# Nanobody variants against a bacterial YqgF/RNase H-like domain-containing protein

The target was a bacterial YqgF/RNase H-like domain-containing protein.

Target sequence: MSDNPKKWILAIDPGSDKVGFAVVNYDLSHGEMGIVYLAELHRMFKRLCEVPVETAPQAVVIGNGTAAAIVCRLYNALELELPVRFAEEKNTTYKARARYFADNPPTGFWRLVPIGLQLPARPVDDYAAWLIGEKYLVENKLVEPAQ

Starting nanobody, numbered sequentially along the chain: EVQLVESGGGLVQPGGSLRLSCAASGRSISTAFLAWYRQAPGKGRELVAGITSDGKTHYADSVKGRFTISRDNAKNTLYLQMNSLRPEDTAVYYCAAVWVVYDEGGLLDEKFMAFWGQGTLVTVSS

None of these binders was made or assayed, so every structure and outcome is a prediction.

Mutant 1. The starting design, the first incumbent, received two CDR3 substitutions: V to Y at position 101 and M to D at position 113. V101 had paired its backbone with target V84 and rested against R85, while M113 had only grazed target R73. Predicted affinity fell sharply. No reliable binding geometry emerged, and neither substitution could be blamed individually.

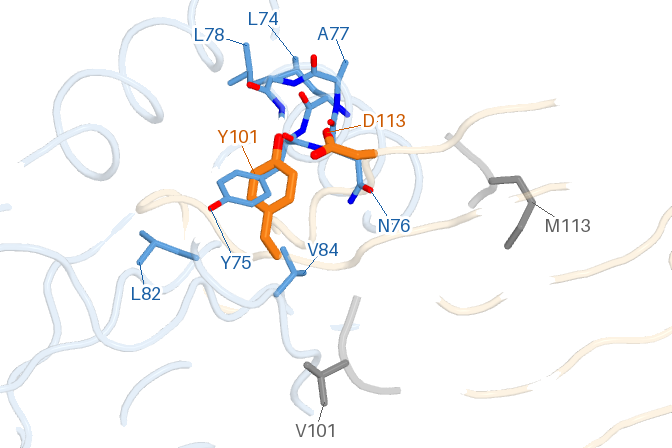
Y101 and D113 overlaid on the earlier pose with target N76 and V84, showing old side chains in gray, new ones in orange and target residues in blue. The close-ups each come from a single predicted structure, whose polar contacts are dashed; the discussion ignores those that don't recur across predictions.

Mutant 2. K to F at position 111 was paired with M to Q at position 113. K111 had touched target A69 and hydrogen-bonded through its backbone to R73, the residue M113 brushed. The modelled interaction got much weaker, and the binder could not be placed with confidence.

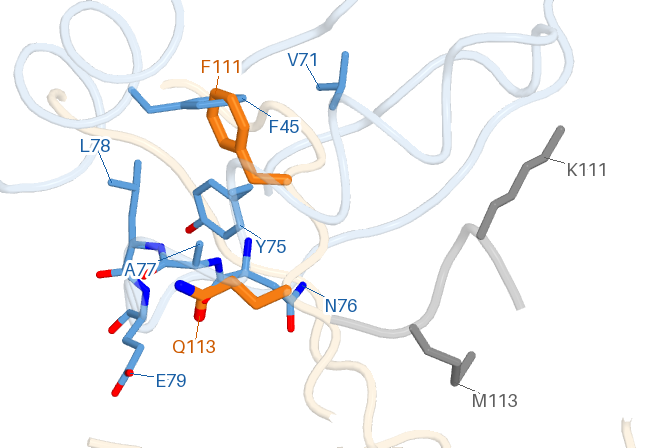
F111 and Q113 overlaid on the earlier pose, with target V71, Y75 and N76.

Mutant 3. This mutant combined F to I at position 112 with M to Y at position 113. The F112 ring had lain against target A68, A69 and F86. The pair was predicted to weaken binding greatly, leaving no dependable pose. Lost hydrophobic packing was a plausible cause, although position 113 had also changed.

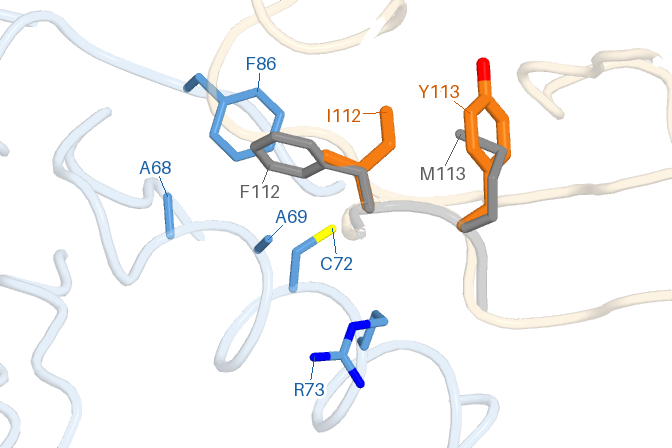
I112 and Y113 overlaid on the earlier pose, with target A68, A69, R73 and F86.

Mutant 4. M to Q at position 113, at the fringe of target R73, was tried alone. It gave a far poorer predicted binder with no settled placement. So faint a contact did not explain the loss; perhaps methionine supported the shape of CDR3. This substitution alone could have accounted for mutant 2.

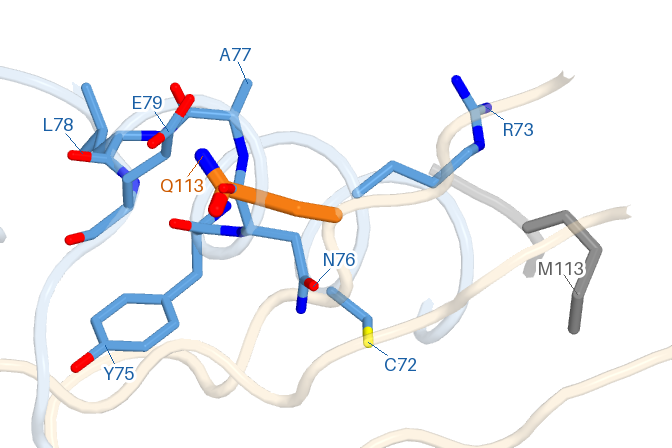
Q113 overlaid on the earlier pose, with target C72, R73 and N76.

Mutant 5. F to M at position 115 replaced a ring that had leaned on N76 in a target helix. Predicted affinity fell steeply, and the pose became uncertain. A flexible chain probably could not replace the broad, rigid aromatic face.

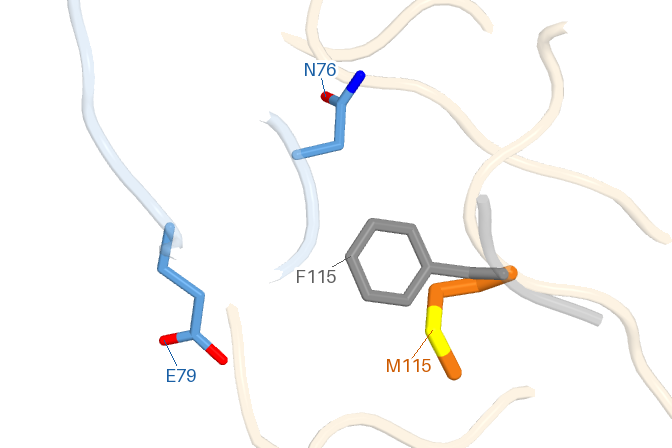
F to M at position 115, with target N76 and E79.

Mutant 6. W to M at position 99 accompanied F to Y at position 112. The W99 backbone had hydrogen-bonded to target N76, and F112 had covered target A68, A69 and F86. Together they were predicted to diminish binding severely, with no trustworthy pose. A smaller residue at 99 or a hydroxyl on a nonpolar patch could have been responsible.

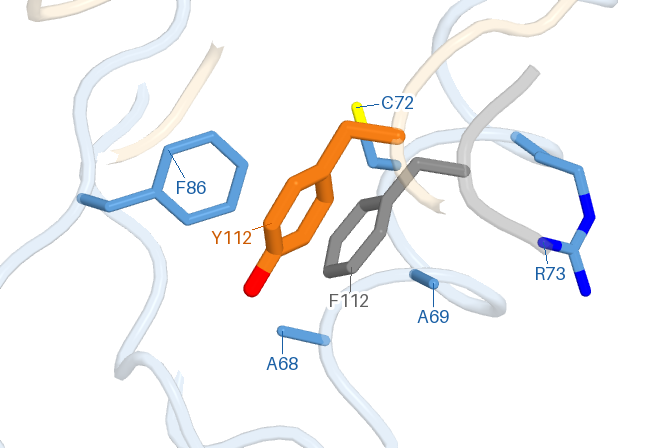
F to Y at position 112, with target A68, A69, C72 and F86.

Mutant 7. The substitutions were L to Y at position 107 and A to Y at position 114. L107 had contacted target F86, and A114 target N76. The modelled interaction got weaker. The new contacts could not be assigned reliably, but either bulky ring might have crowded the interface.

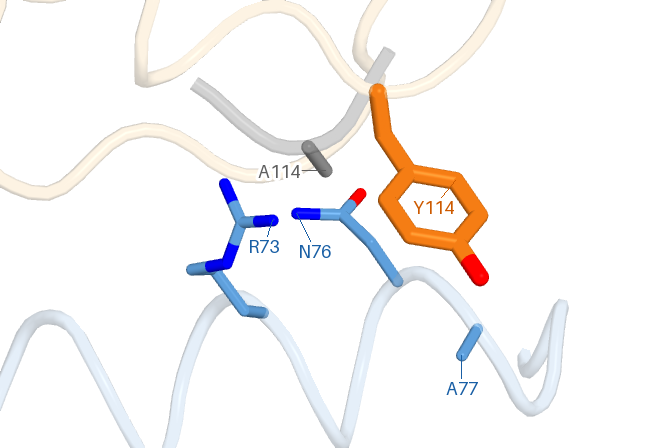
A to Y at position 114, with target R73, N76 and A77.

Mutant 8. F to Q at position 33 in CDR1 came with Y to E at position 102 in CDR3. Neither old residue had touched the target consistently. Predicted affinity rose greatly, and this mutant became the incumbent. E102 lay against target R85 and formed a salt bridge with it, while Q33 made no steady contact. Elsewhere, binder E1 and V2 gained contacts with target E79, and binder L108 with target F86. Pairing a carboxylate with arginine was a plausible explanation, though an indirect contribution from Q33 remained possible.

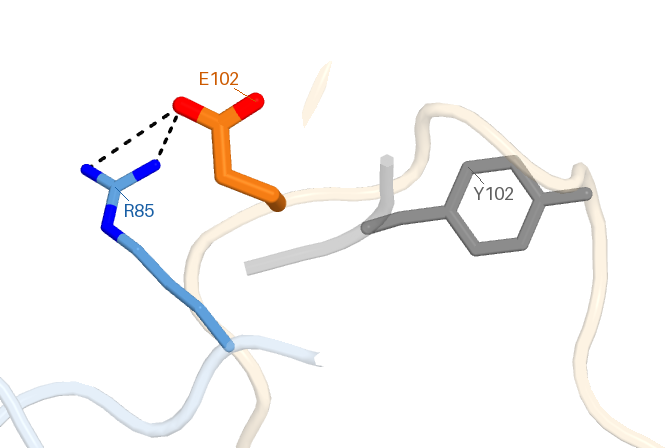
Y to E at position 102, with target R85.

Mutant 9. F to I at position 112 was made alone in the new incumbent, where the ring touched target A68, A69, C72 and F86. The result was a much poorer predicted binder without a convincing pose. Isoleucine is also hydrophobic, so the patch apparently needed the ring's size and flat shape.

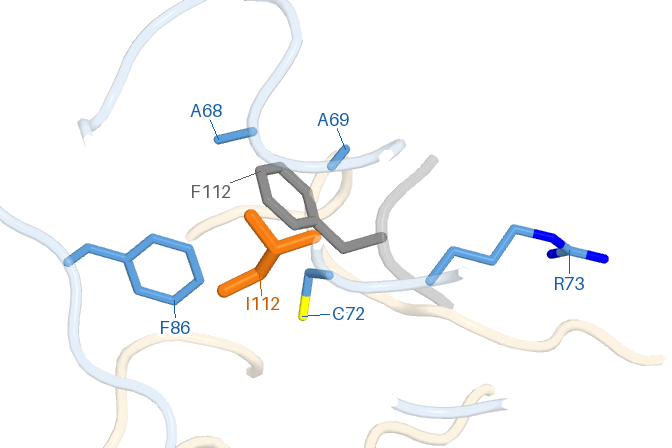
F to I at position 112, with target A68, A69, C72 and F86.

Mutant 10. K to E at position 111 reversed the charge of a residue that met target A69 and made a backbone hydrogen bond to R73. The substitution was predicted to strengthen binding and was carried forward. E111 kept both contacts, so they did not explain the gain. A negative charge may have suited the surroundings of target R73 better, even without a salt bridge.

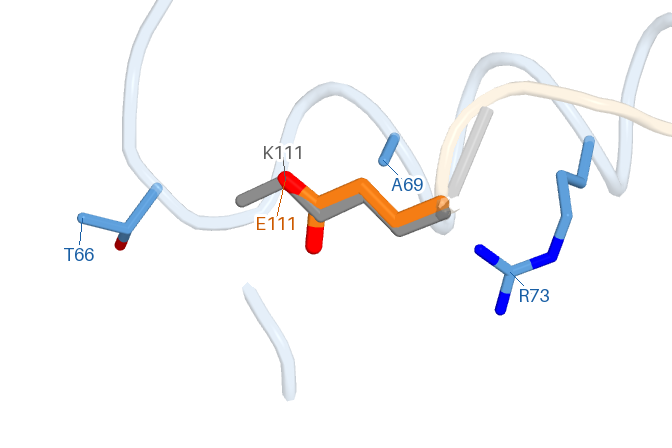
K to E at position 111, with target T66, A69 and R73.

Mutant 11. W to N at position 99 was combined with E to T at position 111. The old backbones had hydrogen-bonded to target N76 and R73, respectively, and E111 had also touched target A69. Predicted affinity fell a long way, and no clear pose remained. Either shorter side chain might have altered the loop conformation supporting those bonds.

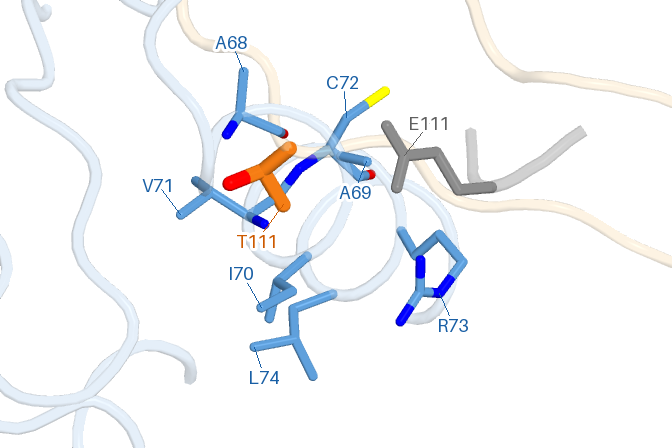
E to T at position 111 overlaid on the earlier pose, with target A69 and R73.

Mutant 12. R to S at position 27 in CDR1 joined F to Y at position 112. R27 had hydrogen-bonded to the backbone of target L80, and F112 had occupied its nonpolar patch. The modelled interaction got far weaker, with no reliable placement. Tyrosine at 112 was shared with mutant 6, which cast suspicion on its hydroxyl without isolating it.

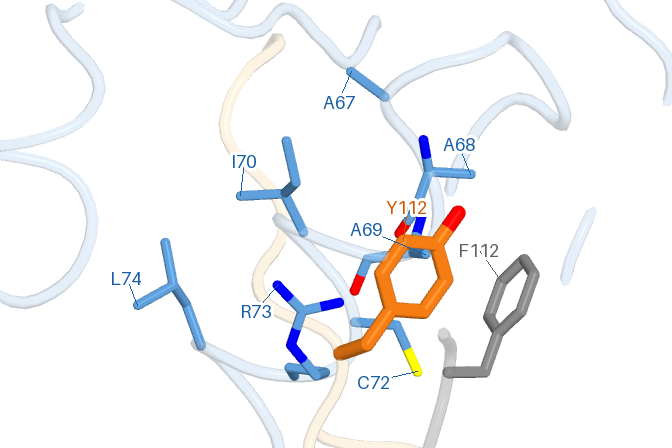
F to Y at position 112 overlaid on the earlier pose, with target A68, A69 and C72.

Mutant 13. V to P at position 100 altered a residue nestled against target strand residues V84 and F86. This was predicted to diminish binding greatly. Proline only skimmed V84 and lost F86, probably because its constrained backbone fitted poorly alongside the strand.

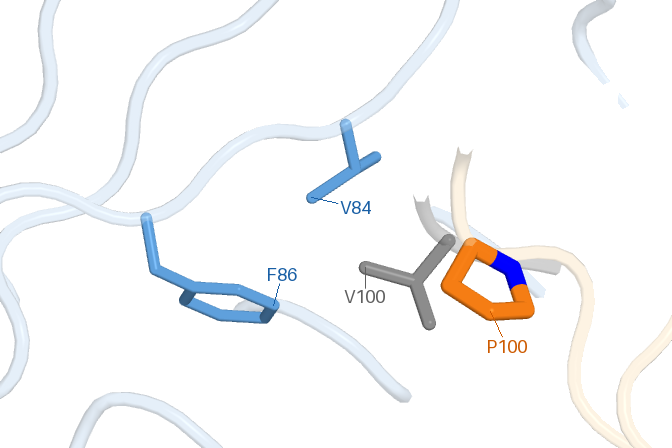
V to P at position 100, with target V84 and F86.

Mutant 14. V to D at position 98 changed a residue in marginal contact with target C72 and N76. Predicted affinity fell heavily, and the binding geometry was unresolved. Those light contacts offered little explanation; a charge in a sheltered spot may have disrupted the loop.

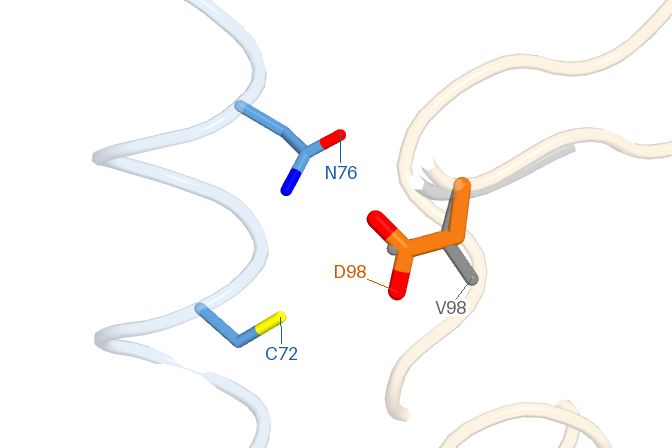
V to D at position 98 overlaid on the earlier pose, with target C72 and N76.

Mutant 15. R to K at position 27 came with V to D at position 101. R27 had bonded to the target L80 backbone, while V101 had touched target P83 and R85 and paired backbones with V84. Predicted affinity was essentially unchanged, and the incumbent stayed. All these contacts survived, presumably because lysine can also donate a hydrogen bond and backbone pairing does not require valine.

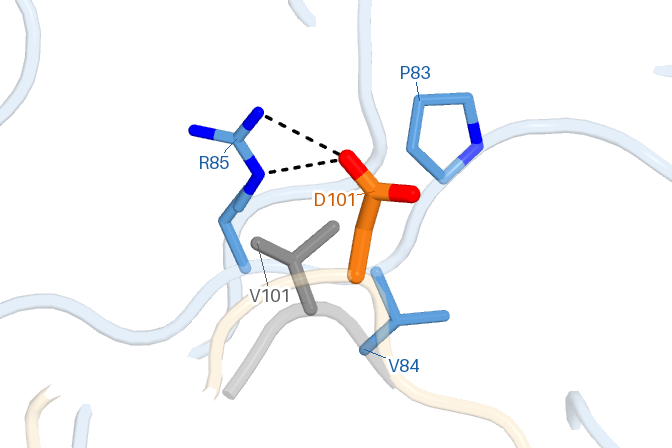
V to D at position 101, with target P83, V84 and R85.

Mutant 16. V to E at position 100 was paired with L to I at position 108. Both old residues had touched target F86, and V100 also target V84. This was a better predicted binder and became the incumbent. I108 retained F86, while E100 lay along target E81, L82 and P83 and hydrogen-bonded through its backbone to V84 and R85. Binder V101 gave up its V84 hydrogen bond and R85 contact, while binder R27 gained packing against target E79, and E102 against R85. The loop seemed to have shifted along the strand into a better fit, though neither substitution was tested alone.

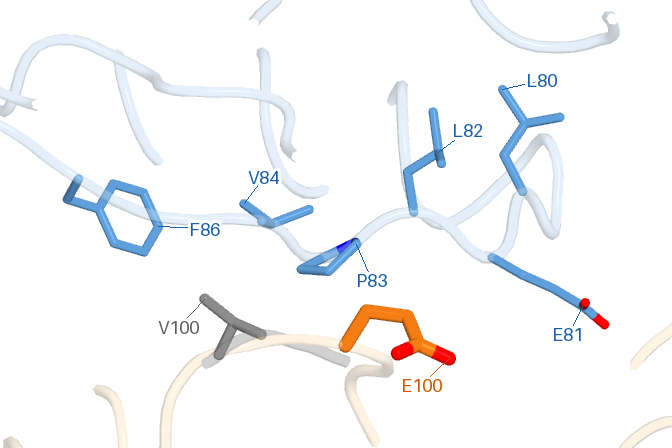
V to E at position 100, with target E81, L82, P83 and V84.

Mutant 17. R to Y at position 27 accompanied F to W at position 112. R27 had engaged target E79 and L80, and F112 target A68, A69, C72 and F86. The pair was predicted to weaken binding drastically, and no credible pose emerged. Tryptophan may have been too large, or the arginine contacts may have been missed.

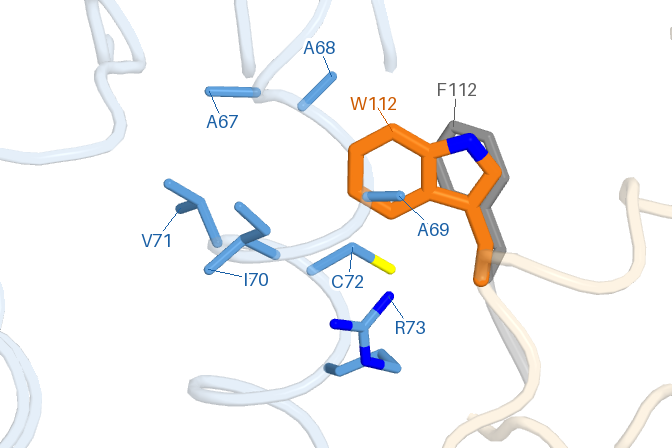
F to W at position 112 overlaid on the earlier pose, with target A68, A69 and C72.

The best design overall was mutant 16, a far better predicted binder than the start, with a confidently modelled interface. It carried Q33, E100, E102, I108 and E111.

Final sequence: EVQLVESGGGLVQPGGSLRLSCAASGRSISTAQLAWYRQAPGKGRELVAGITSDGKTHYADSVKGRFTISRDNAKNTLYLQMNSLRPEDTAVYYCAAVWEVEDEGGLIDEEFMAFWGQGTLVTVSS

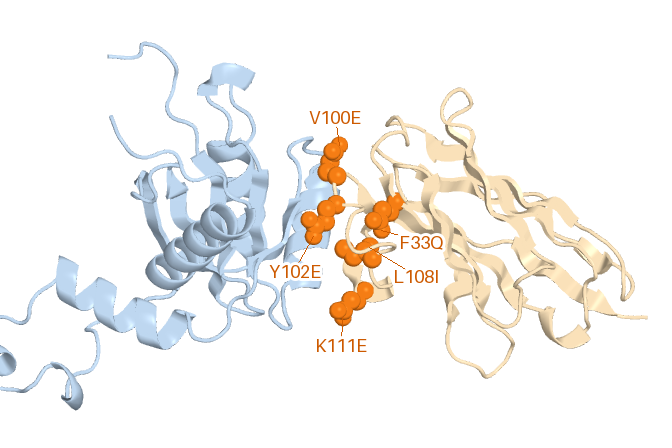
The final complex, with the target pale blue, the binder pale orange and side chains that differ from the start as orange spheres.

The predictions favored a CDR3 that spanned a target helix and strand. On the helix side, they preferred phenylalanine at 112, against target A68, A69, C72 and strand residue F86, and at 115, against target N76. Glutamate was preferred to lysine at 111, near target R73. The best design also kept W99 and a small A114, although neither was varied alone.

Along the strand, the predictions favored backbone pairing with target V84, glutamates at 100 and 102 near target P83 and R85, and an aliphatic residue at 108 against target F86, with the caveat that these side chains were changed in pairs. Arginine or lysine at 27 could reach the target L80 backbone.

The predictions argued against proline at 100, aspartate at 98, isoleucine at 112, methionine at 115 and glutamine at 113. Every mutant with a larger ring at 112 or without M113 was also a much poorer predicted binder. Positions 98 and 113 hardly touched the target, yet the predictions favored keeping their valine and methionine.